An arginine on a helix of our target, the bacterial 50S ribosomal protein L30, is met by both chains of an antibody Fv at once, so let's begin there. The structures and binding effects I describe are all computed predictions, and none is an experimental finding.

Here is the target: MAEKTIRVRQTRSAIGQTKRQKDTLRALGLGRIGNSADHRADASTLGMLRAVAHLIQIEPQGAKG

Here is the starting Fv: VH: QVQLVQSGAEVKKPGASVKVSCKASGYSFTGNVLNWMRQAPGQGLEWMGWIIINSGFTTYADKFQGRVTFTLDTSISTAYMELSRLRSDDTAVYYCAREDSRIEVALYWGQGTLVTVSS VL: DVVMTQSPLSLPVTLGQPASISCRSSQSLVRSKGDNYLHWYLQKPGQSPQLLIYLASNRASGVPDRFSGSGSGTDFTLKISRVEAEDVGVYYCMQDLLIPVTFGQGTKLEIK

Predicted complex (target, then binder):
């Protein structure tokens, strides 16, 4: 099955989070509350989403937020 | 202190379904990822998938895609794993395991639920 | 999928002696210049797995300092400086950098 595109939106502040988690948000194209980015849901991206799951919301491709 | 309490052991026949619950209690949950694992008797650990609690986003291991469903009932702090079309090689102890966001790894494990599939 | 290979699979040890367990991954577990997403669990007889070491080298809360983890990239080691009776069980390495999450086969530590 081809990997689907998901929209990731930052919903919580990075303040108080580890440097590792702040770096992960930046790698996802995020950094501030309200930022969003589209990603393929590949093995590496899913690992990054897992790492910062408490700071983001995930929407399937086609959702309008 | 975070605790995950799972539902009790089940005996099922091939072709049936089983639904295992995992109820969270305790203080300040910081993690938002709940994993499901299983362990066949005398064997190693196998990851079945995870659910991101705040979004309901699920990822299932390919082996279980089409047979497993993870759901949540947030009103009672409970997660569910349902596995359908059971066969004898699904006999295992099933675990829920919740991540701690500060260390980014599954830290809190349920006590396990033995599911036995036999004719 | 990342394949995790543990060695040895069976580890009989005399009380008070050191023990060492190897874990190798089929792909690097490092993100860029960052941490290694390799973790160690102990499953004591009849219990759920408990975290010992996270991100290759950090001891989880409450884990005695006789446990240490090391390594990077694809080669990792768990060491117990002096084995105690309570250390009996099966040790697993696990990676969660690349989904699906995968475990090593397990190393059964026994007192001989």

Numbering runs sequentially along each chain, without an antibody scheme. Our arginine is target Arg50, which forms salt bridges with heavy Glu99 and light Asp96. Target Arg20 pairs with heavy Glu104 and light Asp35, while target Ile6, Leu46 and Ile58 offer a hydrophobic patch. Each candidate is built on the running best, initially this Fv.

We begin with light Leu55Ile, where the leucine rests against target Arg20. The predicted complex is likely no different from the running best. Isoleucine only grazes the arginine, suggesting that this packing matters little, and we keep leucine.

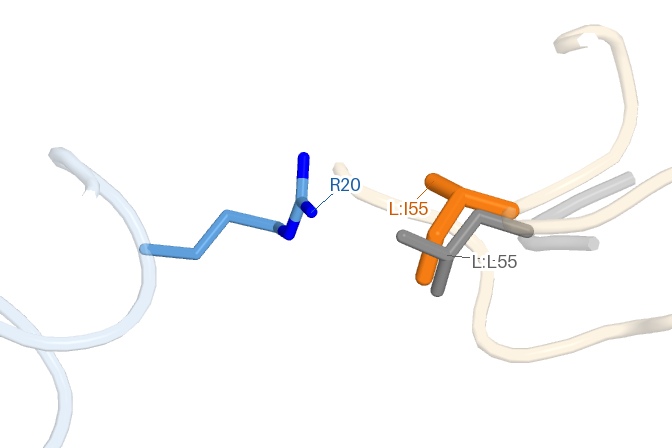
Light Leu55Ile beside target Arg20, with the old side chain gray, the new one orange and the target blue. Each close-up shows one of several predicted models, with close polar atoms joined by dashes; only those that persist from model to model count as bonds in the text.

Next is light Gly34Asp, at a CDR-L1 position without lasting target contact. The computed verdict is improved binding, so we carry it forward. Aspartate makes no stable contact either. Its charge might suit this arginine-bearing surface from a distance, but the contacts don't explain the gain.

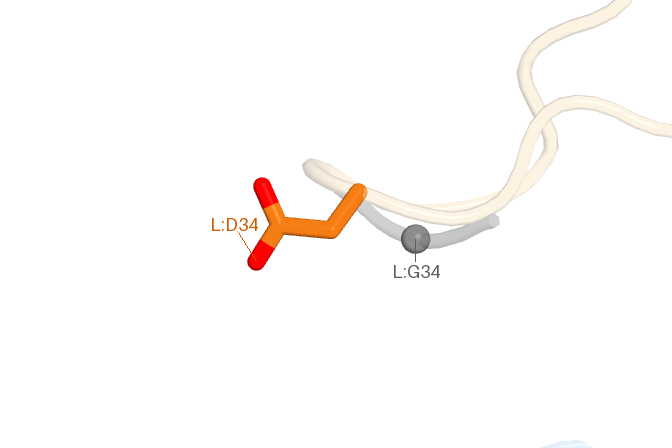
Light Gly34Asp, with no target residue near enough to draw.

Now we evaluate light Ala56Gly, in CDR-L2, where alanine stays clear of the target. This binder is predicted to bind about as strongly as the running best. Glycine also stays clear, which probably explains the tie, and alanine remains.

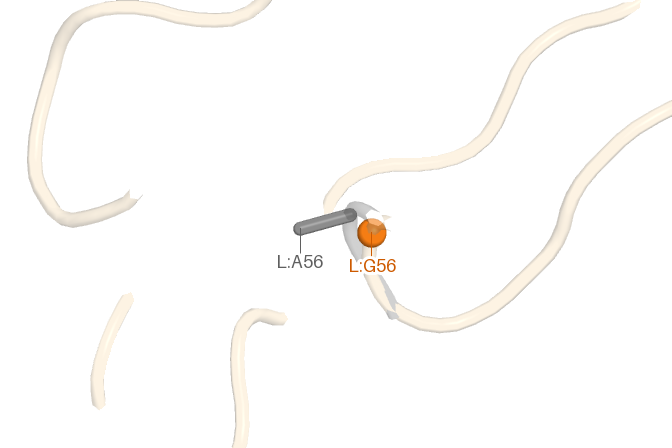
Light Ala56Gly, with no target residue in range.

Consider heavy Ser55Leu with light Leu98Ile and Ile99Phe. The serine brushes target Gln57 and Ile58. In CDR-L3, the leucine covers target Ala43 and Ser44, while the isoleucine meets target Leu46 and hydrogen-bonds to Ala43, backbone to backbone. The modelled interaction loses a great deal of strength against the running best. No reliable pose emerges, so crowding is only a guess, and we discard the set.

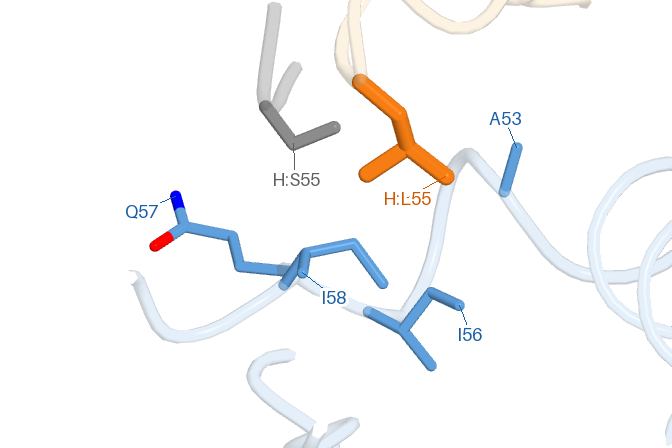
Heavy Ser55Leu among target Ala53, Ile56, Gln57 and Ile58.

What about light Leu98Tyr alone, replacing that leucine over target Ala43 and Ser44? Seemingly, its predicted affinity is far lower than that of the running best. Tyrosine touches the same residues, so the contacts offer no explanation. Perhaps the ring fits poorly against this helix. Leucine stays.

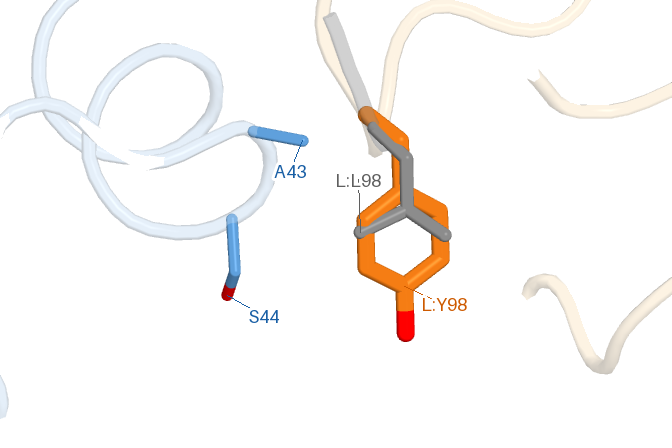
Light Leu98Tyr against target Ala43 and Ser44.

The next candidate combines heavy Thr59Asp with light Tyr37Phe and Leu97Arg. The original residues only skim the target: threonine at Met1 and Leu46, tyrosine at Arg20 and Arg50, leucine at Ala43, Ser44 and Gly47. Owing to these mutations, the modelled complex weakens greatly, and we drop them. Phenylalanine settles against target Arg20, but light Leu55 leaves it, and backbone hydrogen bonds vanish from heavy Asn54 to target Gln57 and from heavy Glu104 to target Arg50. Those losses may contribute, though no single mutation can be blamed.

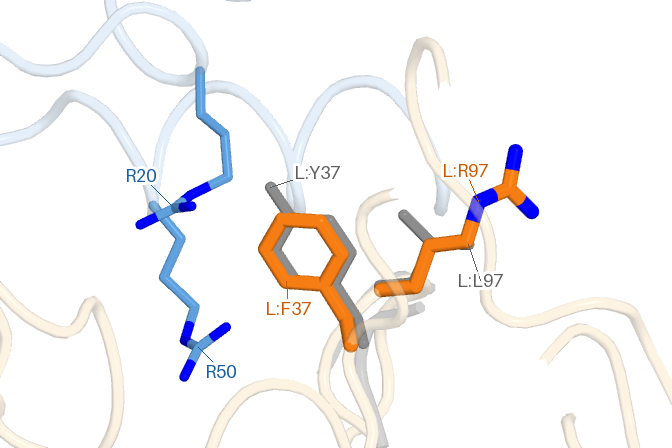
Light Leu97Arg and Tyr37Phe, with target Arg20 and Arg50.

Now take heavy Ser101Met and Leu107Asp with light Ile99Val. The serine, in CDR-H3, touches target His54 and bonds through its backbone to target Gln21. The leucine has no stable contact, and the isoleucine meets target Ala43 and Leu46. The predicted complex is likely tighter, and this becomes the running best. Methionine and valine preserve the old contacts, and aspartate stays clear. Elsewhere, heavy Ile52 reaches target Leu49, and heavy Ser55 rests on target Ile58 and hydrogen-bonds to its backbone. Closer seating of CDR-H2 may explain the trio's gain.

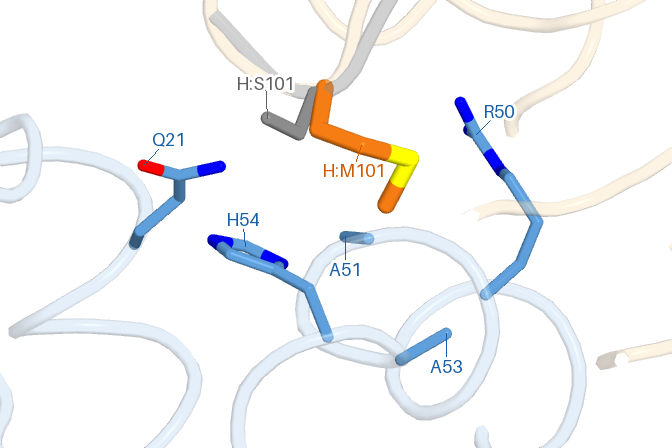
Heavy Ser101Met near target Gln21, Arg50, Ala51, Ala53 and His54.

Heavy Glu99Val replaces a glutamate that lies against target Arg50 in a salt bridge. The computed verdict is essentially unchanged binding. Valine hardly reaches the arginine, so this bridge seems dispensable, perhaps because light Asp96 supplies another. We retain glutamate.

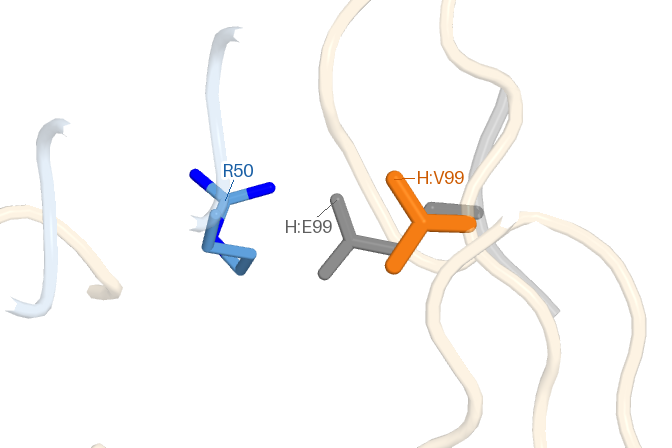
Heavy Glu99Val beside target Arg50.

We next evaluate heavy Thr59Ala, Met101His and Ile103Asp with light Arg31Trp. On the target, the threonine grazes Leu46, the methionine meets Gln21 and His54, the isoleucine skims Arg20, and the arginine lies on Met48, near the like charge of Arg50. This binder is predicted to bind far more weakly than the running best. Histidine keeps methionine's contacts, and tryptophan touches target Thr24, Ala27 and Met48, hydrogen-bonding to Thr24. However, hydrogen bonds disappear from heavy Ser55 to target Ile58 and from heavy Arg102 to target Arg20, possibly outweighing the added packing. We keep none of these mutations.

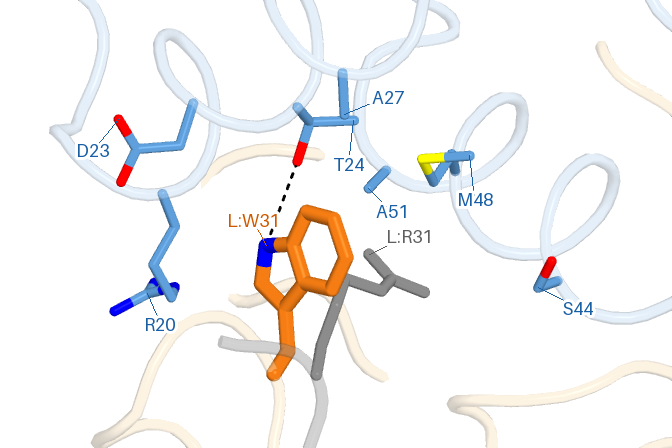
Light Arg31Trp amid target residues including Thr24, Ala27 and Met48.

Back in CDR-L3, we have light Asp96Gly, Leu97Gly and Leu98Tyr. The aspartate bridges to target Arg50, the first leucine brushes target Ala43 and Gly47, and the second covers target Ala43 and Ser44. The modelled interaction loses much of its strength, so the running best stands. The salt bridge goes, although the backbone hydrogen bond survives, and tyrosine rests only on target Ser44. Since that tyrosine is already costly alone, we can't isolate the bridge's worth.

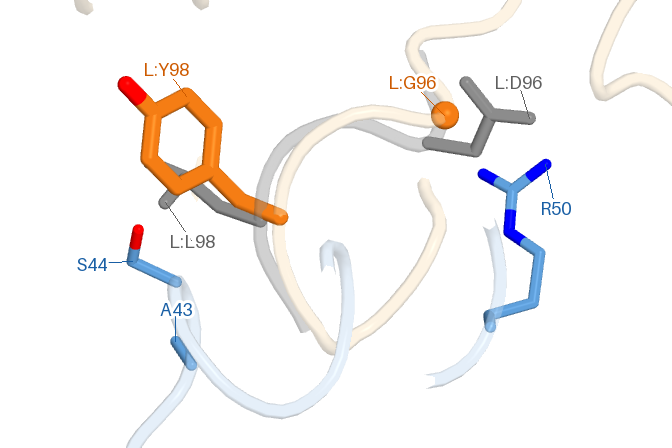
Light Leu98Tyr and Asp96Gly, with target Ala43, Ser44 and Arg50.

On the heavy chain come Gly31Leu, Gly56Arg, Asp100Asn and Val105Ala. Heavy Gly31 grazes target His54, heavy Val105 grazes target Arg50, and the others lack lasting contacts. The predicted affinity appears higher, and we adopt all four. Leucine now lies against target Arg12, while the other positions gain no contact. That added packing is a plausible reason, but the credit belongs to the group.

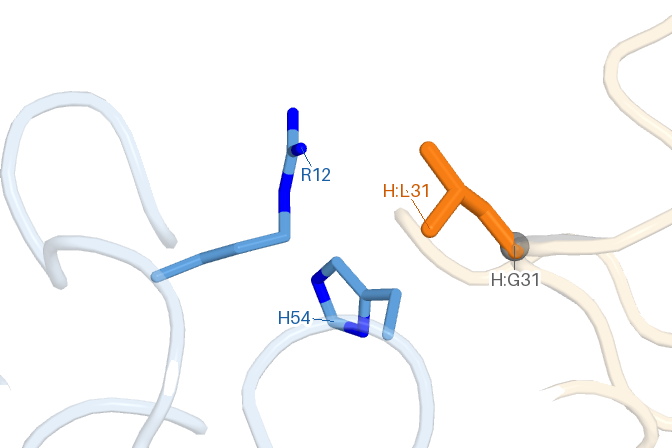
Heavy Gly31Leu with target Arg12 and His54.

Now consider heavy Ile103Asn and Glu104Tyr with light Asp96Trp and Leu98Val. The isoleucine skims target Arg20, the two acids bridge to target Arg20 and Arg50 respectively, and the leucine covers target Ala43 and Ser44. With these mutations, the modelled complex weakens sharply, and we set them aside. The aromatics lie against the arginines, but valine scarcely reaches target Ala43, and light Val99 loses its backbone bond there. Although light Asp35 gains a bridge to target Arg20, removing both acids while loosening CDR-L3 probably costs more.

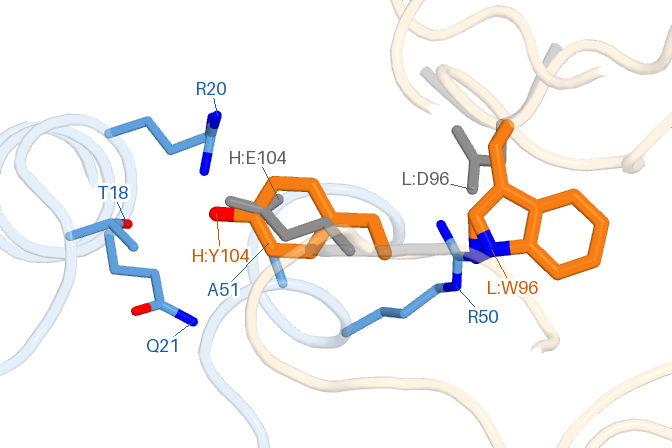
Heavy Glu104Tyr and light Asp96Trp among target Thr18, Arg20, Gln21, Arg50 and Ala51.

Heavy Glu99Val returns, alongside light Val30Leu, Ser32Gly and Ala56Gly. The glutamate pairs with target Arg50, the serine brushes target Asp23, and the others stay clear. The predicted complex is likely no different from the running best, which we keep. Heavy Val99 touches target Arg50 without a salt bridge, again suggesting that this charge is optional. The new light residues make no lasting contact.

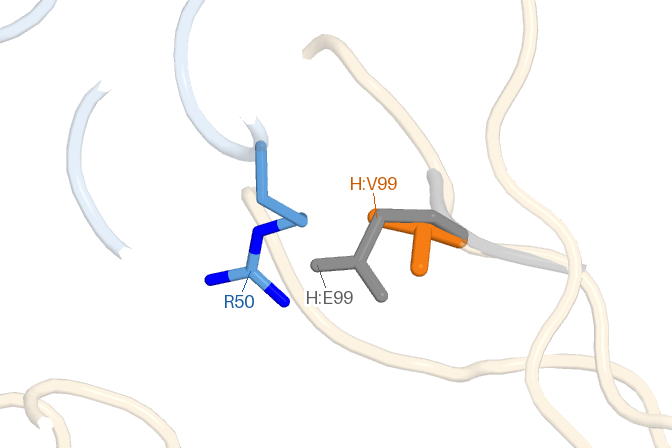
Heavy Glu99Val next to target Arg50.

Take heavy Leu31Ser and Phe57Ser with light Ser32Asn and Asp35Glu. On the target, the leucine meets Arg12, the phenylalanine covers Ile6, Leu46 and Ile58, the serine grazes Asp23, and the aspartate touches Arg20. The computed verdict is greatly reduced binding, so we reject the set. No dependable pose is found. Uncovering the hydrophobic patch is a reasonable suspect, but that mutation is never tested alone.

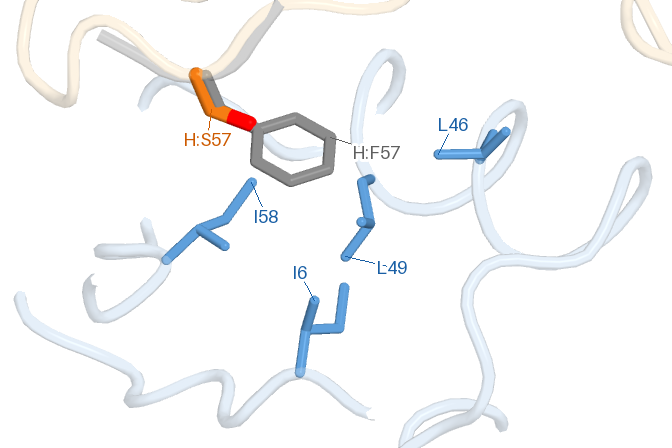
Heavy Phe57Ser, laid onto the earlier design's pose, with target Ile6, Leu46, Leu49 and Ile58.

We evaluate heavy Trp50Glu, where tryptophan lies against target Leu46 and Arg50. This binder is expected to bind about as strongly as the running best. Glutamate forms a salt bridge with target Arg50 and heavy Asn35 adds a hydrogen bond to it, but heavy Glu104 loses its backbone bond there, and the tryptophan's contact with target Leu46 goes. Gains and losses may cancel, and tryptophan stays.

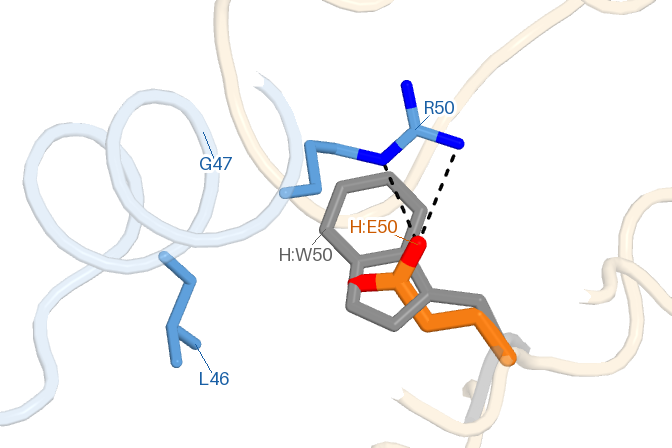
Heavy Trp50Glu with target Leu46, Gly47 and Arg50.

Our overall best therefore carries heavy Gly31Leu, Gly56Arg, Asp100Asn, Ser101Met, Val105Ala and Leu107Asp, plus light Gly34Asp and Ile99Val. It is predicted to bind far better than the start, with a confidently modelled interface.

Here is its sequence: VH: QVQLVQSGAEVKKPGASVKVSCKASGYSFTLNVLNWMRQAPGQGLEWMGWIIINSRFTTYADKFQGRVTFTLDTSISTAYMELSRLRSDDTAVYYCARENMRIEAADYWGQGTLVTVSS VL: DVVMTQSPLSLPVTLGQPASISCRSSQSLVRSKDDNYLHWYLQKPGQSPQLLIYLASNRASGVPDRFSGSGSGTDFTLKISRVEAEDVGVYYCMQDLLVPVTFGQGTKLEIK

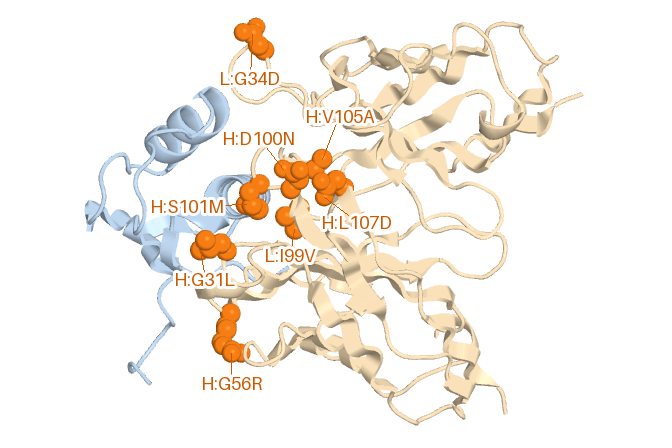
The whole final complex, with the target pale blue, the binder pale orange and side chains that differ from the start as orange spheres.

So what does this target want? The predictions favor designs with acids at light 96 and heavy 104, facing target Arg50 and Arg20, although neither is tested alone. Around target Arg50 there is some freedom, since heavy 99 accepts valine and heavy 50 accepts glutamate. The favored designs cover the hydrophobic patch with heavy Phe57, supported by heavy Ile52 on target Leu49 and by hydrogen bonds from heavy Asn54 and Ser55 to the target backbone. They also keep aliphatic side chains at light 98 and 99, against target Ala43, Ser44 and Leu46.

Aspartate at light 34 is favored on its own, and heavy Leu31 and Met101 as members of their groups. The predictions advise against tyrosine at light 98 and, more tentatively, against combinations that shrink heavy Phe57, trade both of those acids for aromatics, or give up several backbone hydrogen bonds for extra packing.